Engineer: A methionine on a strand, with hydrophobic and acidic residues nearby, marks this site on a DUF4809 family protein from Enterococcus.

The target sequence is: MQATISHSTDLINGGCNACPTIKTMSYTLTLGQVTTPLEELDVPSLVMAIVLQAGFRQTLVMDFMDECIEFQYEEKRVRFVEQFGKQIYKTDEQEIISTQHQSTELLFQQVNQILTELFEIEAVAFVVV

Our starting minibinder, 67 residues long, is: PRPRRALGRGRQNFAEVLGPDTTAETLRYAIAELRDFIEVTEREGRKPAHRRVAREVLAEVEAKLAQ

Predicted structure:
Amino acid sequence: MQATISHSTDLINGGCNACPTIKTMSYTLTLGQVTTPLEELDVPSLVMAIVLQAGFRQTLVMDFMDECIEFQYEEKRVRFVEQFGKQIYKTDEQEIISTQHQSTELLFQQVNQILTELFEIEAVAFVVV
Amino acid sequence: PRPRRALGRGRQNFAEVLGPDTTAETLRYAIAELRDFIEVTEREGRKPAHRRVAREVLAEVEAKLAQ
């Protein structure tokens, strides 16, 4: 399956001669015929957009020890937590700690690891345009 | 360290909170928990994905309480 990531750069100033021009970035993900805006180009944003389109439902679970987003499809459950500065995806059997990436190749690699190993859905071929 | 939930409730699964037999008292506790979570995480600049989902759930719980 192929996903296209589109981005644009907007230049915004405060409307005055002395105001700095600010560069902003926006991203969208296109998977099949569905286009989803992305808050950031990072693991949580990509995983969430892809698994929701694959049919997972999400909810919030607050435990006295954890706050987590739970993704569910049939009997499969994957939880996303942030603890001690780490972003963790986990099932009853295993977990993957997501890291900040300096390259899109490593980012896409980790997203695909999470998708295939925890969510058990097919890997995505990412194309940046 | 994160704060503990008031009154020792321990666990809130918000898919269950939005279920058909949930009492108004339970909905009010859920609203308080969600608002506190959103406020604390926004102040600390942490857990933006969780905060976005929490805002969506809060709107649903508030709508259900208003019924």

Analyst: Every structure and binding effect here is a computed estimate, plausible but unmeasured.

Engineer: How is the thermodynamic favourability of binding affected by V to I at binder position 57?

Analyst: It is predicted to go up. In helix 3, valine only grazes target L60, while isoleucine rests against both T59 and L60. Its extra carbon probably closes a small gap. This becomes the running best, the base for what follows.

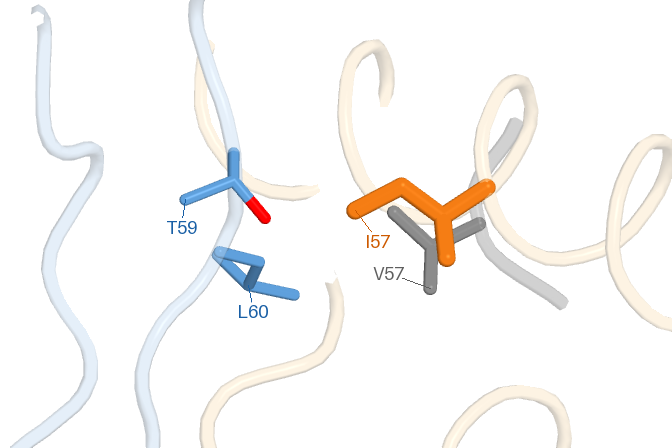
V to I at position 57, with the old side chain gray, the new one orange, and target T59 and L60 blue. Each close-up shows one of several predicted models, with close polar atoms joined by dashes; only those that persist from model to model count as bonds in the text.

Engineer: What happens to binding if we go with G to L at position 10 and A to E at position 49?

Analyst: Predicted binding gets far weaker, with no reliable pose. Loop residue G10 lies by target M62, D63 and F64, and A49 in helix 3 by target M48, I69 and F80. Leucine may crowd the loop, or glutamate may suit its hydrophobic surroundings poorly.

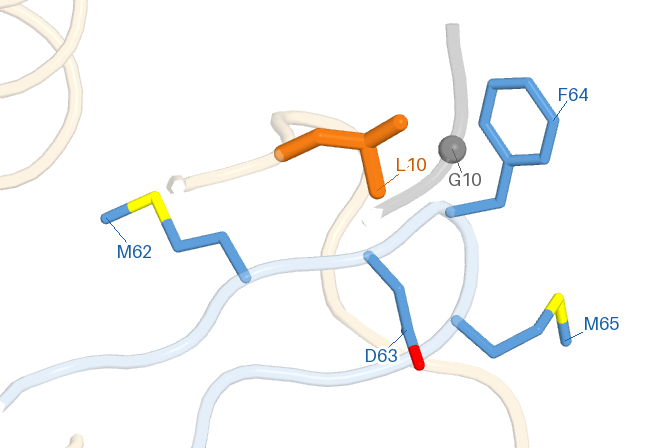
G to L at position 10, overlaid on the earlier pose, by target M62, D63, F64 and M65.

Engineer: Would L to I at position 34 and K to E at position 47 hurt how this binder sticks?

Analyst: Yes, they are predicted to hurt badly, leaving its placement uncertain. L34 in helix 2 brushes target L60 and M62. Loop residue K47 forms a salt bridge with target E67 and touches E82, so charge repulsion is plausible, though neither substitution is isolated.

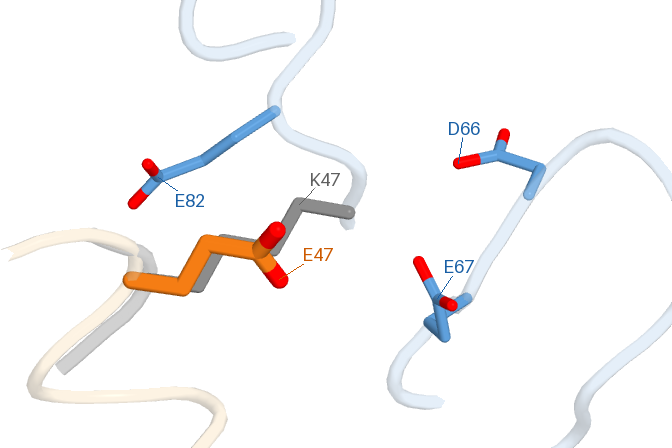
K to E at position 47, overlaid on the earlier pose, by target D66, E67 and E82.

Engineer: How does A to S at position 49 affect the favourability of binding?

Analyst: It goes down in the prediction. Both residues only skim target I69 and F80, and binder R5 loses a salt bridge to target E67. A hydroxyl may be costly beside these hydrophobic side chains.

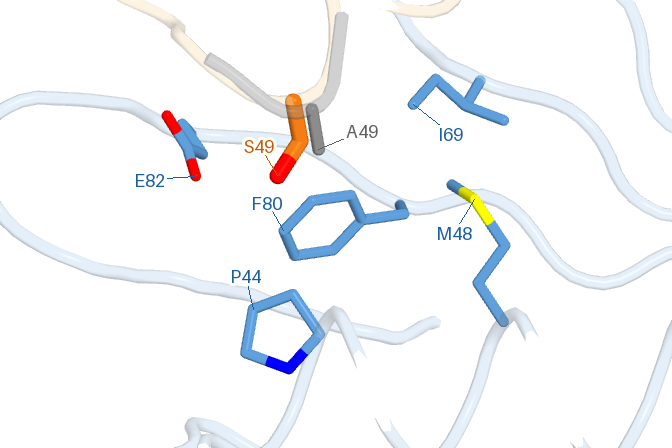
A to S at position 49, among target P44, M48, I69, F80 and E82.

Engineer: What happens with R to L at position 2 and F to V at position 37?

Analyst: Modelled binding gets weaker. The binder's R2 and R5 salt bridges to target E67 disappear, as does R5's hydrogen bond to target D63. In helix 2, valine still meets target M62 and E67, but offers less surface than phenylalanine. Either change could be responsible.

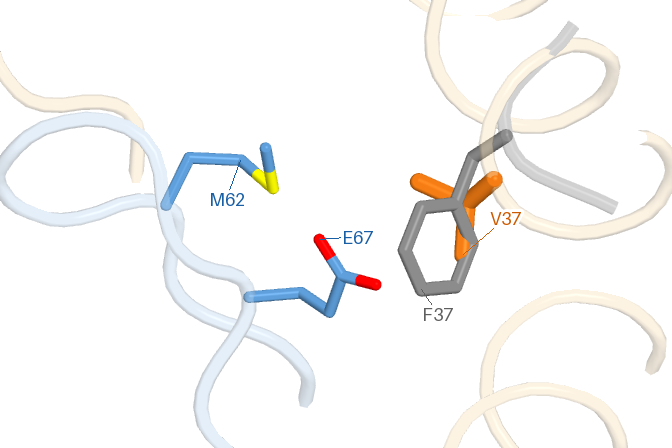
F to V at position 37, beside target M62 and E67.

Engineer: Would R to K at position 4 hurt binding?

Analyst: No, no real effect is expected. This loop arginine only grazes target F64, M65 and D66, and lysine finds no lasting partner. Binder R11 gains contact with target D63 while binder R5 loses its links to D63 and E67, suggesting those links are dispensable. The running best stays.

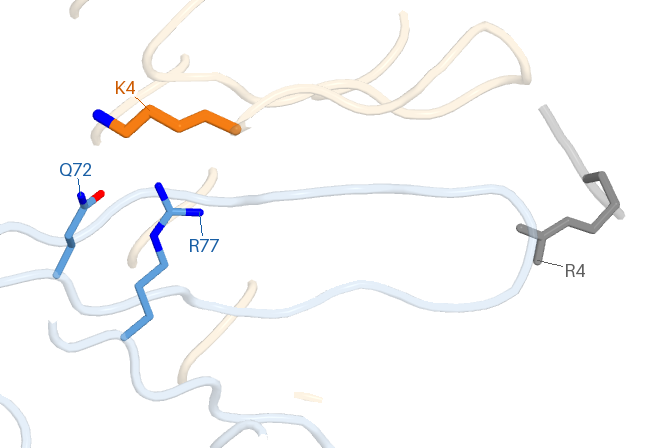
R to K at position 4, with the old binder overlaid on the new pose, and target Q72 and R77.

Engineer: How is favourability affected by T to S at position 23 and H to I at position 50?

Analyst: It is computed to rise. Loop position 23 has no stable target contact either way. In helix 3, histidine's hydrogen bonds to the target backbone at E67 and F80 go, but isoleucine still nestles against I69, F80 and V81. The binder backbone at 49 and 50 now hydrogen-bonds to target E82. Position 50 seems the likelier cause, and both substitutions enter the running best.

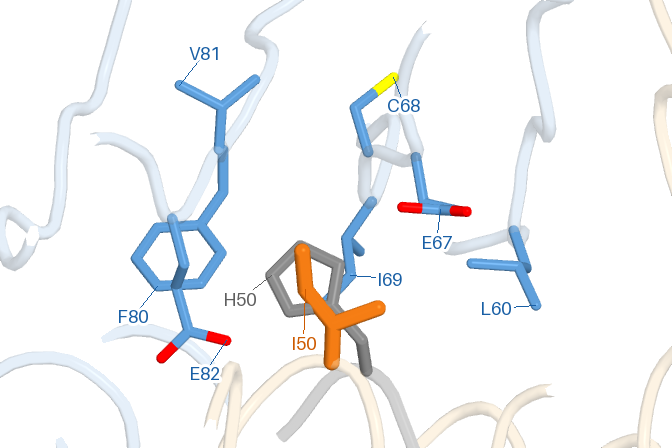
H to I at position 50, among target E67, I69, F80, V81 and E82.

Engineer: What if we go with G to Y at position 10 and F to M at position 37?

Analyst: Expected binding falls sharply, and no convincing complex emerges. Tyrosine may not fit where glycine skirts target M62 and F64, and methionine removes the ring lying against target M62 and E67. Their effects cannot be separated.

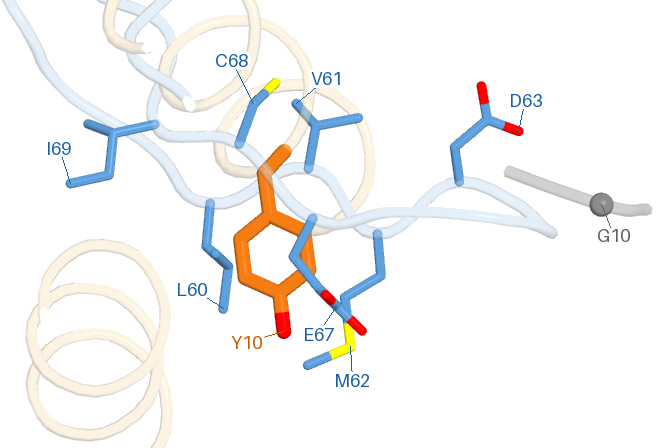
G to Y at position 10, overlaid on the earlier pose, near target V61, M62, D63 and E67.

Engineer: Would I to F at position 50 hurt how the binder sticks?

Analyst: Yes, it is predicted to hurt. The ring adds contact with target L60 and C68, but binder A49 loses its packing against target F80 and its hydrogen bond to E82. The bulk may nudge the helix out of place.

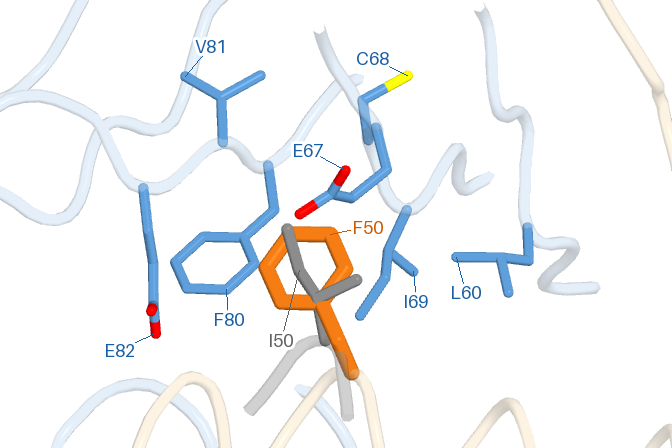
I to F at position 50, among target L60, C68, I69, F80 and E82.

Engineer: How does favourability respond to I to M at position 50?

Analyst: It drops steeply in the prediction. Methionine trades target V81 for C68 and keeps the backbone hydrogen bond to target E82. These contacts do not explain so large a loss.

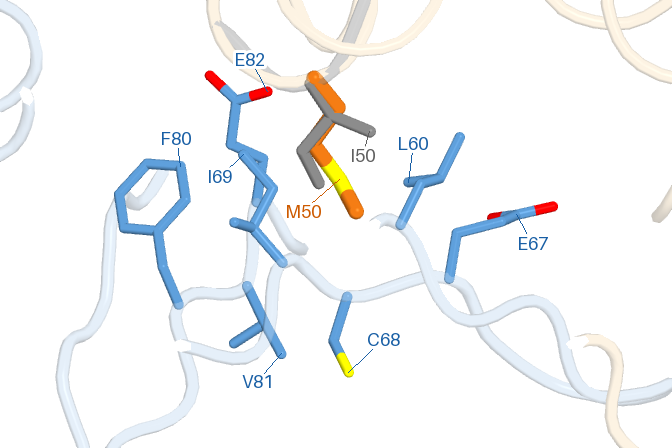
I to M at position 50, among target C68, I69, F80, V81 and E82.

Engineer: What happens with R to W at position 2 and I to Y at position 50?

Analyst: Predicted binding gets much weaker, with no settled pose. R2 has no regular partner in the running best, so I suspect tyrosine is too bulky beside target I69 and F80, though tryptophan may contribute.

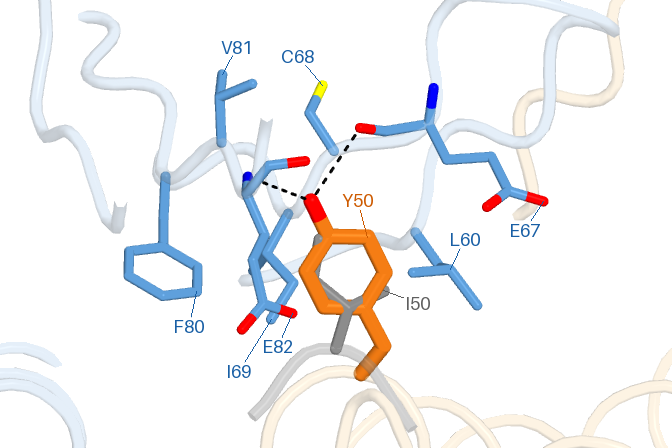
I to Y at position 50, by target E67, I69, F80 and E82.

Engineer: Would R to A at position 2 and L to K at position 34 hurt?

Analyst: Yes, severely, according to a prediction that cannot place the binder reliably. Lysine brings charge near target L60 and M62 and might also disturb the binder's own helix packing. The alanine's share is unknown.

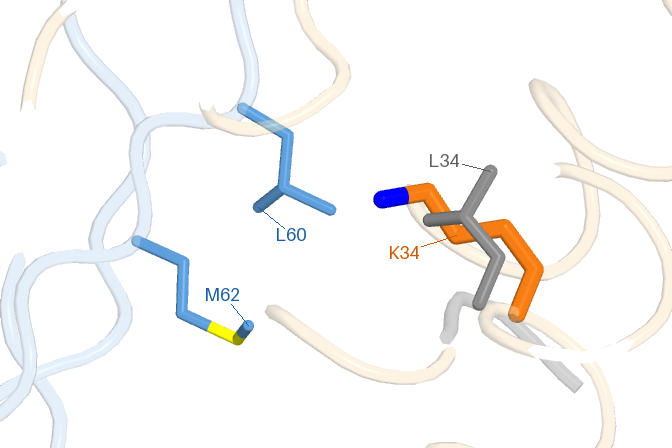
L to K at position 34, by target L60 and M62.

Engineer: How is favourability affected by K to Q at position 47 and I to Q at position 50?

Analyst: It is expected to fall a long way, and the pose is unresolved. Glutamine cannot replace K47's salt bridge to target E67, and at 50 it puts a flexible polar chain beside target I69 and F80. Either could matter.

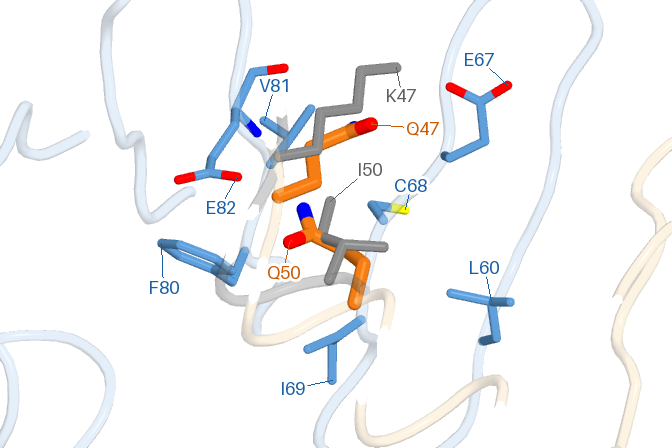
K to Q at position 47 and I to Q at position 50, by target E67, I69, F80 and E82.

Engineer: What happens to binding with V to Y at position 53?

Analyst: It is modelled as weaker. This helix 3 position keeps touching target M48 and I69, and tyrosine adds a hydrogen bond to the backbone of P44. But the pose shifts: binder A15 loses its bond to target T59, and binder I50 leaves target E67 and V81. The ring probably needs too much room.

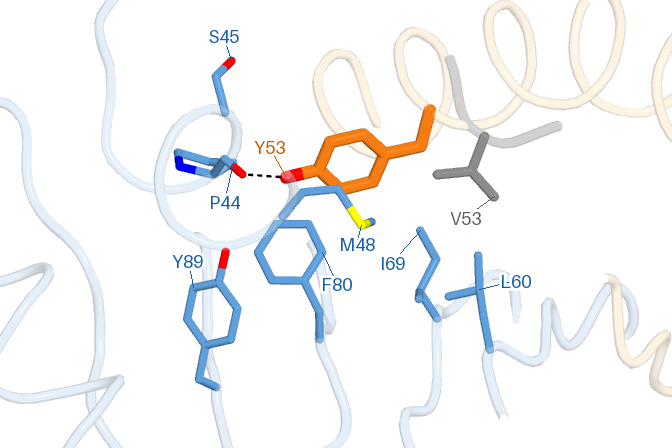
V to Y at position 53, among target P44, M48, I69 and F80.

Engineer: Would A to H at position 15 and V to G at position 53 hurt binding?

Analyst: Yes, a large loss is predicted. In helix 1, histidine meets target R57, but alanine's backbone bond to T59 is gone. Glycine gives up most of valine's contact with target M48 and I69, and binder F14 loses its backbone bond to target L60. Both substitutions may contribute.

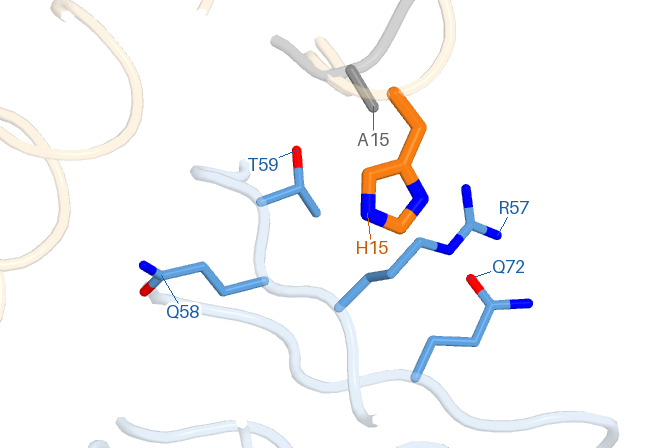
A to H at position 15, by target R57, Q58, T59 and Q72.

Engineer: How does favourability change with Q to L at position 12 and I to T at position 50?

Analyst: It is predicted to go up. Loop position 12 keeps its backbone pairing with target M62. Threonine sheds isoleucine's packing but retains the backbone bond to target E82 and adds a side-chain hydrogen bond to it. That may explain the gain, although leucine could help too. Both join the running best.

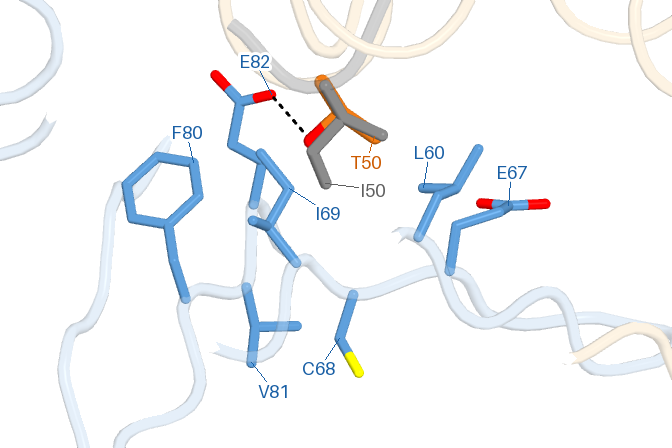
I to T at position 50, by target I69, F80, V81 and E82.

Engineer: What happens if we go with F to H at position 14 and E to H at position 33?

Analyst: Computed binding gets far weaker. In helix 1, F14 lies against target L60 and M62 and pairs with L60's backbone, whereas histidine bonds to the backbone of target Q58. The backbone bonds from binder L12 and A15 vanish too. H33 in helix 2 gains packing against target M62, so losing the phenylalanine is the likelier cause.

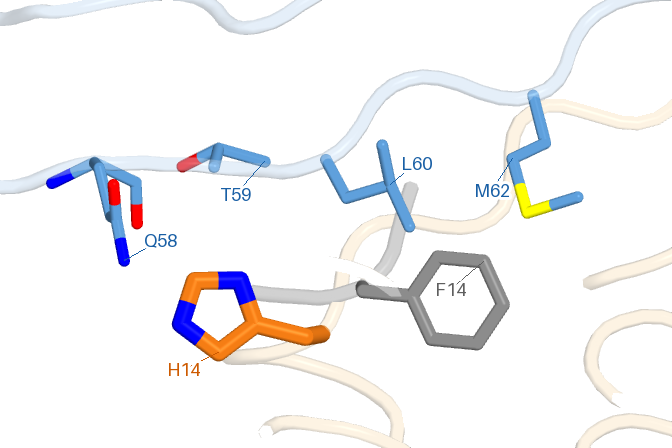
F to H at position 14, by target Q58, T59, L60 and M62.

Engineer: Which design comes out best overall?

Analyst: The one carrying Q to L at position 12, T to S at position 23, H to T at position 50 and V to I at position 57. It is predicted to bind far better than the start, with a confidently modelled interface.

Its sequence is: PRPRRALGRGRLNFAEVLGPDTSAETLRYAIAELRDFIEVTEREGRKPATRRVAREILAEVEAKLAQ

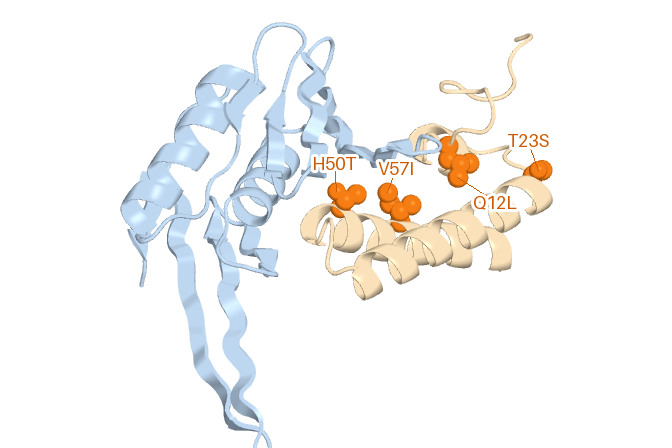
The whole final complex, with the target pale blue, the binder pale orange, and side chains that differ from the start as orange spheres.

Engineer: What does this target want from a binder?

Analyst: The predictions favour backbone hydrogen bonds from binder positions 12, 14 and 15 to the target strand at M62, L60 and T59, with binder F14 and F37 against M62. They favour a positive residue at 47, facing target E67 and E82. Helix 3 does best with closely sized hydrophobic residues: alanine at 49 by target F80, valine at 53 by target M48 and I69, and isoleucine at 57 by target L60. At 50 they prefer a compact, beta-branched residue, with threonine able to hydrogen-bond to target E82.

They disfavour phenylalanine or methionine at 50, tyrosine at 53 and serine at 49. On evidence from paired substitutions only, it also seems wise to avoid bulk at 10, replacing F14 or L34, and removing the positive charge at 47.